# Reading a minibinder interface, substitution by substitution

The target is a gluconate 2-dehydrogenase subunit 3 family protein from Brevibacterium: MATQPQHSTTDRSSGEGIGFALLEAVFATTPADRAPDADTDVVHRLETFHETYPNVGDDLQALINLGEAPVREVMGEDMMAGRLKSEALMDAAMSFANLDPRVSTAADAAAHSRADLEAAYTAVPGLGAGTFEQFLSRLGLPGSEG

The starting design is a 70-residue minibinder: SSEEYFRKMKKILERLRKDYKEARKKAKDEEERRELRKMYLNNLEYIKRFLERKGLLNERLLRFFRKVAQ

Here is the predicted structure of the unmutated complex.
Amino acid sequence: MATQPQHSTTDRSSGEGIGFALLEAVFATTPADRAPDADTDVVHRLETFHETYPNVGDDLQALINLGEAPVREVMGEDMMAGRLKSEALMDAAMSFANLDPRVSTAADAAAHSRADLEAAYTAVPGLGAGTFEQFLSRLGLPGSEG
Amino acid sequence: SSEEYFRKMKKILERLRKDYKEARKKAKDEEERRELRKMYLNNLEYIKRFLERKGLLNERLLRFFRKVAQ
Repeated sequence: MATQPQHSTTDRSSGEGIGFALLEAVFATTPADRAPDADTDVVHRLETFHETYPNVGDDLQALINLGEAPVREVMGEDMMAGRLKSEALMDAAMSFANLDPRVSTAADAAAHSRADLEAAYTAVPGLGAGTFEQFLSRLGLPGSEG
Repeated sequence: SSEEYFRKMKKILERLRKDYKEARKKAKDEEERRELRKMYLNNLEYIKRFLERKGLLNERLLRFFRKVAQ
């Protein structure tokens, strides 16, 4: 059995991989102009997704390989900018995969410029600067503001 | 460059195909294999449409999509 030498660290990104951070940014709607009090069902769906597809949490290639339909089956058919949030999620994963260097993990994102990450994220209709800041916060990345 | 972009997309599609083939080897019966293939082809079609919407789908990539869909 392999041991994890996580002895005493200040690494605060351990609970949020890039796939889960992205999923939460897309599906948990906390933009400044929305009341989030109707989102209890979303929280339960996120928990179900995490339990069902743990390998997707910090691997955007695994999310791409899973595909839109399984995401929709767990997360539902809520819409964003005239199309399914599950489609927006897949577009964002592909947008990050198209970056150079390619972004597939939280570690990859940490090594990338914030401007490139924001451009890739906001290229997806319905994904704006507000939810991008939430995405970075959930990912545990510095660089939105000191 | 056009060549670096093709190689990047090829890597993405090759890993998708690899994961599909591994899942297919573990399938219990023909119904499960049929469902796995349906999901795989839907994922390929989604990626192709994404690239079309972005103006990134060229003839070389189209030929590769056809190859991996076999």

The target site is mostly helical. Binder helix 1 lies along target Q61, N65 and N98, near the loop carrying D100 and R102, while helix 2 meets target M90, D91 and M94.

Nothing here is measured in a lab; structures and outcomes alike are computer predictions. Each step modifies the working design, the best so far, and substitutions always refer to the binder.

## Step 1

Binder Y5 grazes target N98. What does Y5->F, removing its hydroxyl, do?

Result: The variant ranks lower, and the model cannot place it reliably. So faint a contact does not explain the loss.

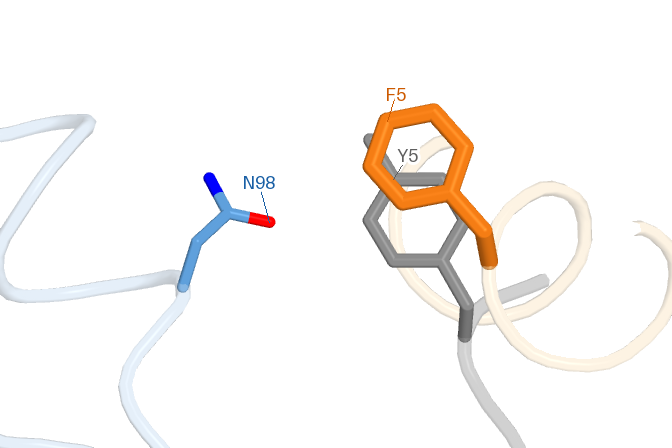
Y5->F beside target N98, with the old side chain gray, the new one orange and the target blue. Dashes in these pictures mark polar contacts in a single prediction; some don't hold up in repeat predictions, and the text doesn't count them.

## Step 2

Binder Y46 packs against target M90 and hydrogen-bonds to D91, F50 rests on D91 and M94, and R53 forms a salt bridge with D91. How do Y46->I, F50->Y and R53->K fare together?

Result: They score far below the working design, with no dependable pose. Isoleucine cannot make tyrosine's hydrogen bonds, one possible cause among three changes.

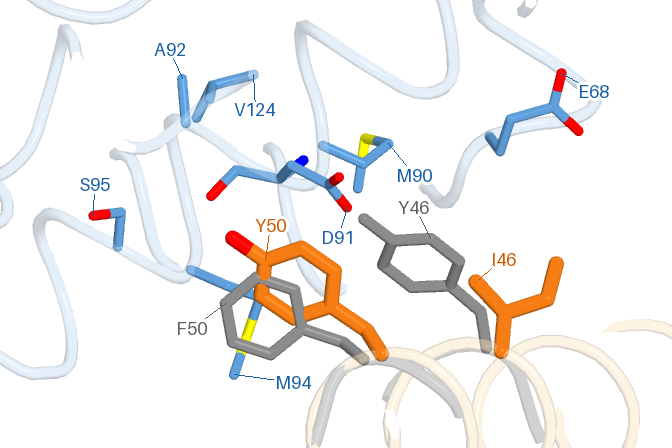
Y46->I and F50->Y near target M90, D91 and M94, overlaid on the earlier pose.

## Step 3

Binder I12 hydrogen-bonds through its backbone to target Q61, L16 packs against N65, and N43 bonds to N65's backbone. What follows from I12->V, L16->N and N43->I?

Result: The set is expected to reduce affinity sharply, and its placement is uncertain. Reduced packing or the loss of N43's amide could be responsible.

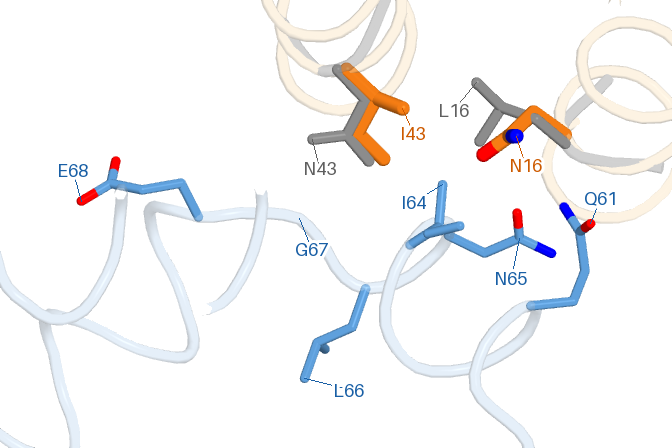
N43->I and L16->N near target Q61 and N65, overlaid on the earlier pose.

## Step 4

Binder L16 touches target N65, while Y46 and R53 both engage D91. What about L16->Q, Y46->R and R53->M?

Result: This combination is predicted to be harmful and yields no trustworthy pose. Arginine at 46 might pair with D91, but apparently cannot make up for everything removed.

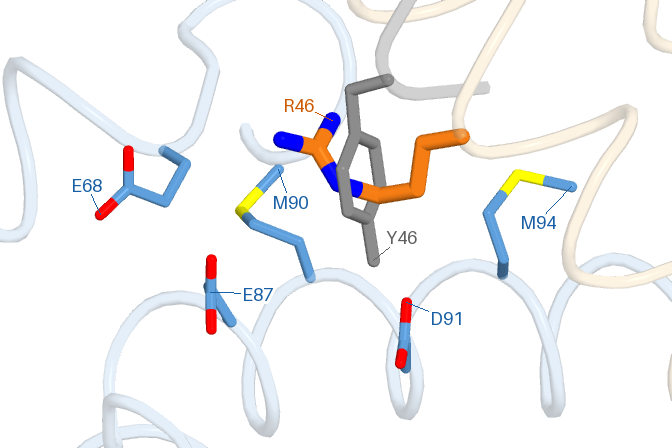
Y46->R near target E87, M90 and D91.

## Step 5

What does Y46->K do alone, replacing the ring on target M90 and the hydrogen bonds to D91 with a flexible, charged chain?

Result: It ranks far lower, with no reliable docking. Positive charge near D91 seems a poor substitute for a rigid ring that both packs and hydrogen-bonds.

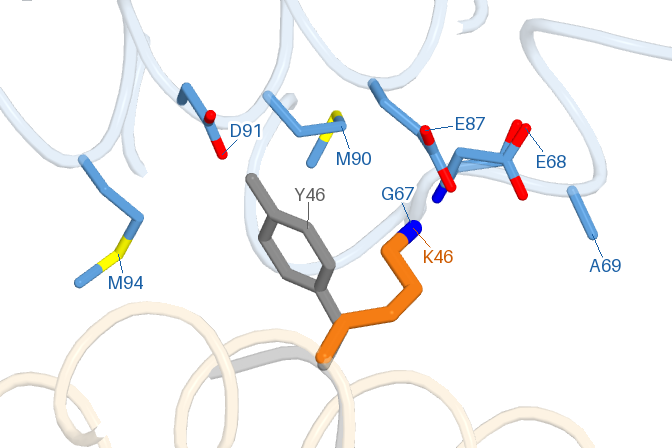
Y46->K near target M90 and D91, overlaid on the earlier pose.

## Step 6

Binder I12 and L16 meet target Q61 and N65, whereas L51 has no consistent partner. Where do I12->L, L16->K and L51->A lead?

Result: They are predicted to be strongly deleterious, leaving the pose unresolved. Altered interface shape or weaker packing within the binder might contribute.

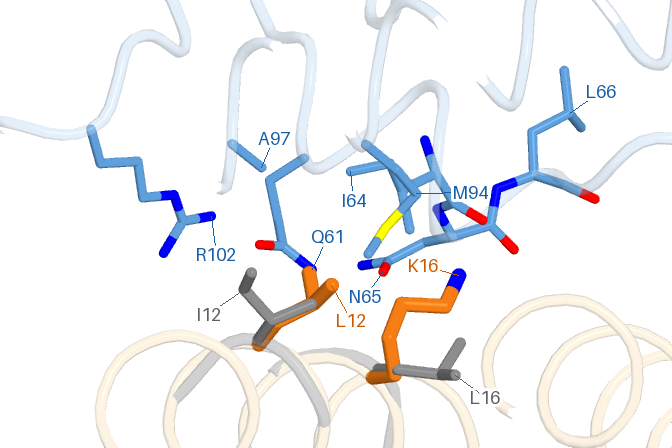
I12->L and L16->K near target Q61, I64 and N65, overlaid on the earlier pose.

## Step 7

Binder D19 hydrogen-bonds to target N65, F50 covers D91 and M94, and K54 brushes A123. How do D19->E, F50->L and K54->L compare?

Result: The variant scores far below the working design and cannot be positioned with confidence. Losing the broad ring at 50 is a plausible cause, though not isolated.

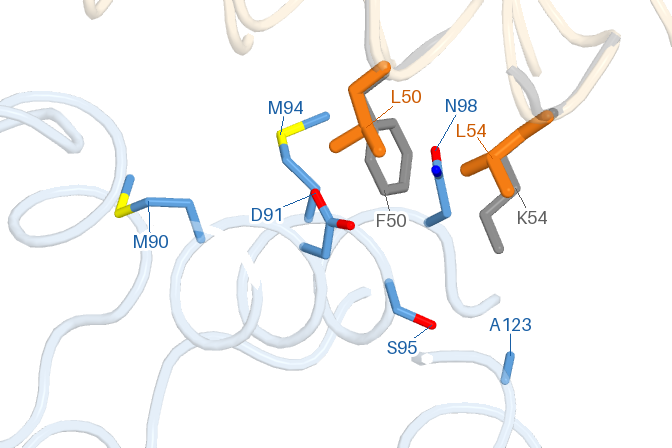
F50->L and K54->L near target D91, M94 and A123, overlaid on the earlier pose.

## Step 8

Binder I47 packs against target M94, L51 makes no lasting target contact, and R53 pairs with D91. What happens with I47->K, L51->N and R53->E?

Result: A large drop in affinity is predicted, with no clear pose. Lysine probably suits the greasy M94 poorly, and glutamate may repel D91.

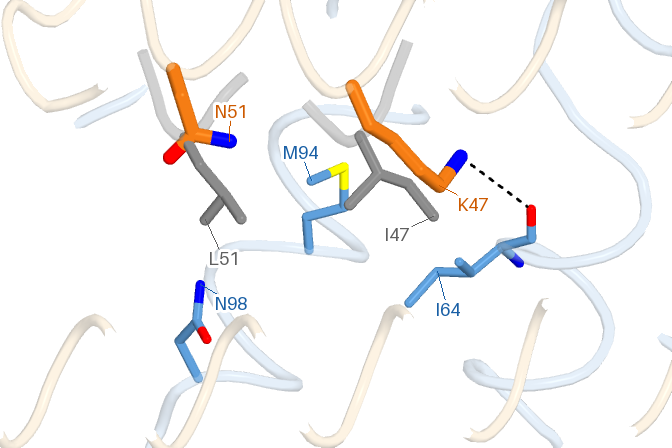
I47->K and L51->N near target I64, M94 and N98.

## Step 9

Binder F50 lies across target D91 and M94. What is the effect of F50->S alone?

Result: It is predicted to be very harmful, and no convincing complex emerges. Small, polar serine presumably leaves uncovered the surface that the ring buried.

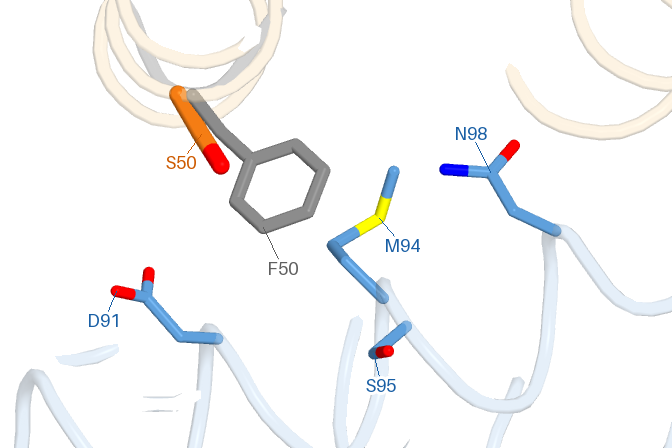
F50->S near target D91 and M94, overlaid on the earlier pose.

## Step 10

Binder R15 forms a salt bridge with target D59, packs on Q61 and sits near positive R102. What does the charge reversal R15->E do?

Result: It is expected to enhance affinity greatly and joins the working design. E15 still touches Q61, and binder I12 gains packing on target I64, although the D59 salt bridge and binder D19's hydrogen bond to N65 disappear. Relieving repulsion from R102 probably outweighs those losses.

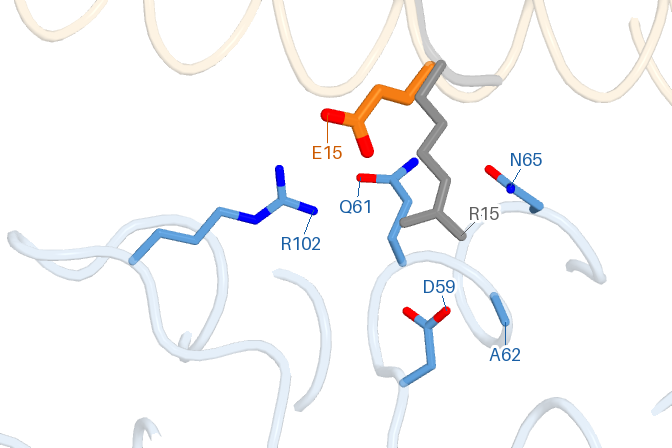
R15->E near target D59, Q61 and R102.

## Step 11

Binder E4 lies near the similarly negative target D100, I12 now packs against I64, M94 and A97, and R53 pairs with D91. How do E4->H, I12->N and R53->W fare?

Result: The trio ranks far lower, without a credible pose. Polar asparagine likely mismatches that hydrophobic patch, and tryptophan cannot keep the salt bridge.

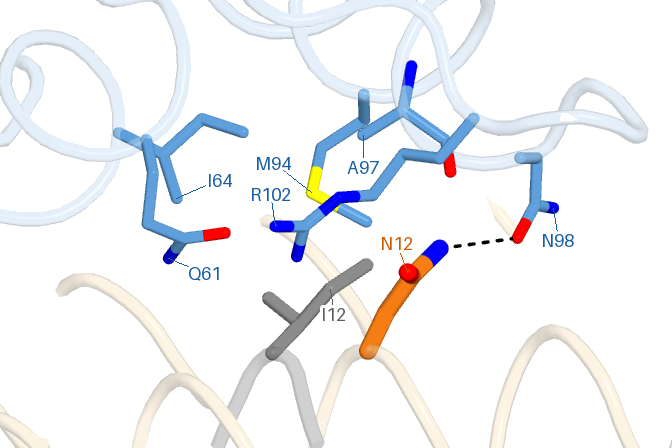
I12->N near target I64, M94 and A97.

## Step 12

Binder E4 neighbors target D100, E15 rests on Q61, and loop residue L56 skims N98. What do E4->S, E15->I and L56->M bring?

Result: Together they score below the working design. I15 keeps Q61, but S4 and M56 have no stable target contact; binder M9 leaves N98 and I12 leaves I64. Giving up the negative charge near R102 may contribute.

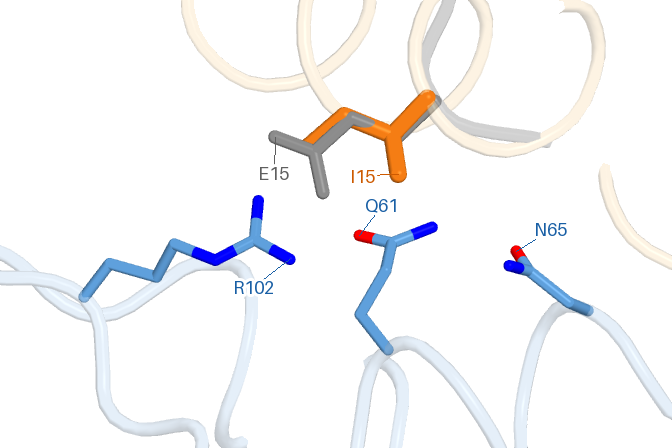
E15->I near target Q61, N65 and R102.

## Step 13

Binder Y5 packs on target N98, I12 on I64, M94 and A97, and F50 on D91 and M94. What comes of Y5->Q, I12->A and F50->V?

Result: The change is predicted to be highly deleterious, and the docking is unreliable. All three side chains shrink, probably stripping away too much packing.

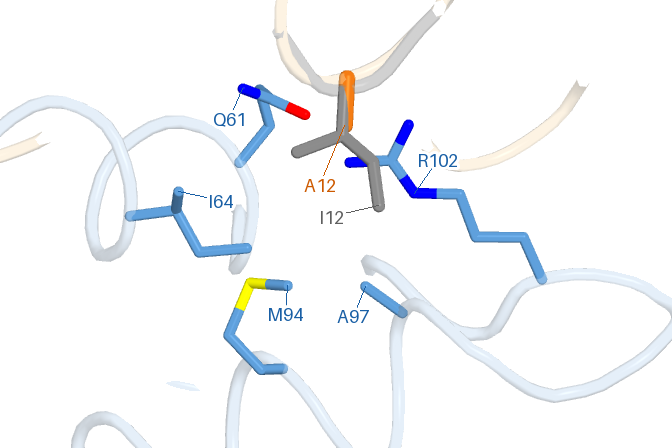
I12->A near target I64, M94 and A97, overlaid on the earlier pose.

## Step 14

How does the larger ring of I12->F suit binder I12's site among target Q61, I64, M94 and A97?

Result: It ranks far lower. F12 touches Q61, I64, M94 and R102 but loses A97 and the backbone bond to Q61. Binder Y5 and D19 gain hydrogen bonds, while M9 loses N98 and Y46 loses its bond to target E87's backbone. The ring may be too bulky, shifting both helices.

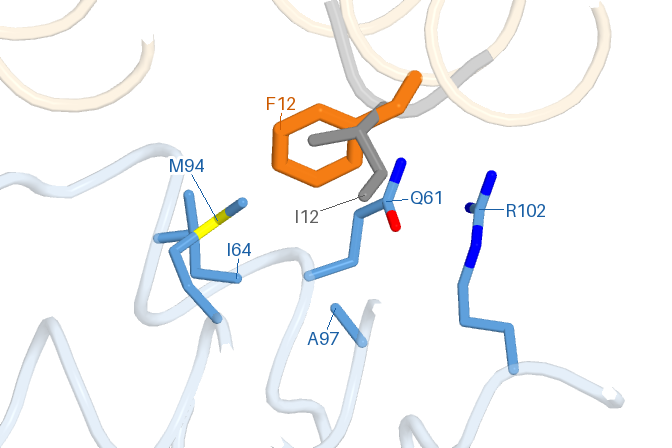
I12->F among target Q61, I64, M94, A97 and R102.

## Step 15

Binder K8 packs on target N98 and bonds to the backbones of N98 and L99, K18 has no regular partner, and F50 covers D91 and M94. What about K8->R, K18->E and F50->Y?

Result: The set is predicted to be beneficial and is carried forward. R8 switches to a salt bridge with target D100, E18 stays free, and Y50 preserves the ring's packing. Binder M9 loses N98, and K11 now lies near target R102. No single substitution can take the credit.

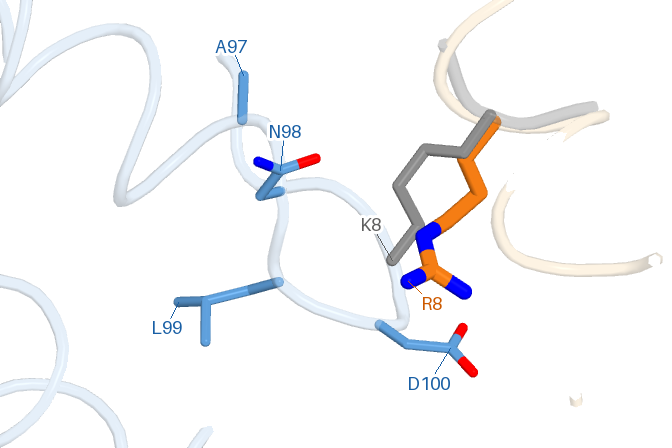
K8->R near target N98, L99 and D100.

## Step 16

Binder K11 sits close to target R102, both positive. Does K11->R matter?

Result: It is predicted to be neutral and is not kept. R11 packs against R102, binder I12 trades R102 for M94, and R8 loses its D100 salt bridge. The like charges remain, so these shifts may simply balance.

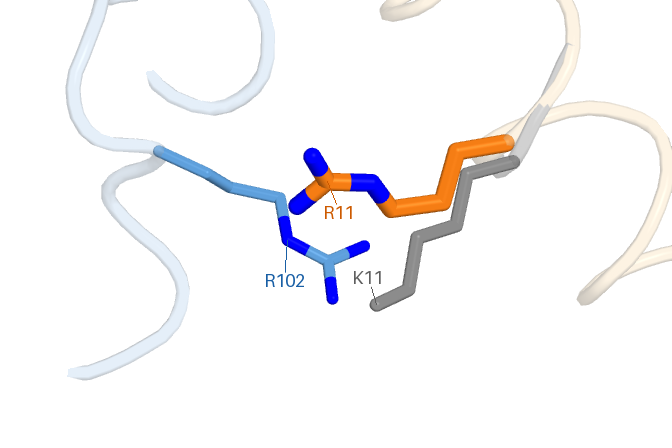
K11->R beside target R102.

## Step 17

Binder R8 packs and pairs with target D100. What does reverting with R8->K do?

Result: The two rank about equally, and R8 stays. K8 regains its contacts with target N98 and L99, so either arrangement seems to serve. The gain in step 15 therefore more likely involves K18->E, F50->Y or both.

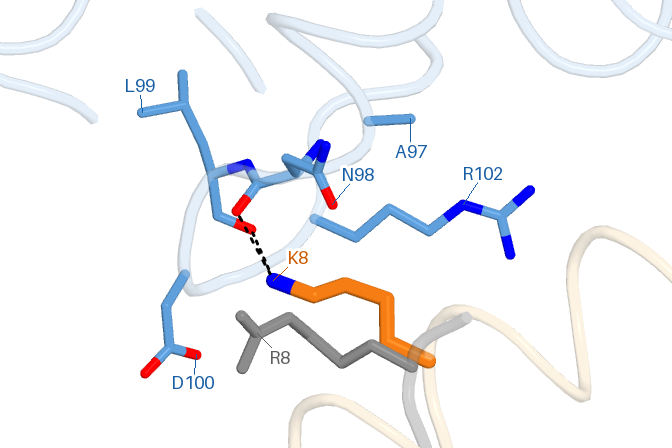
R8->K near target N98, L99 and D100.

## What this target wants

The best design, from step 15, carries K8->R, R15->E, K18->E and F50->Y, and ranks far above the start with a confidently predicted interface: SSEEYFRRMKKILEELREDYKEARKKAKDEEERRELRKMYLNNLEYIKRYLERKGLLNERLLRFFRKVAQ

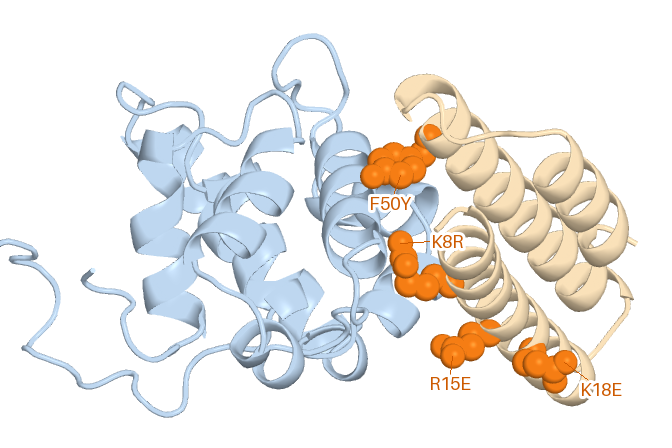
The final complex, with the target pale blue, the binder pale orange and the changed side chains as orange spheres.

On helix 1, the predictions favor glutamate over arginine at binder position 15; in the final model it forms a salt bridge with target R102. They favor isoleucine at 12, against target I64 and A97, and accept lysine or arginine at 8 and 11. Tyrosine is preferred over phenylalanine at 5, for unclear reasons.

On helix 2, they favor tyrosine at 46 and an aromatic ring at 50, covering target M90, D91 and M94. Binder L16 and N43 at target N65, I47 on M94 and R53 at D91 look worth retaining, though each was changed only alongside other residues.

The predictions argue against arginine at 15, a bulky ring at 12, lysine at 46 and a small polar residue at 50.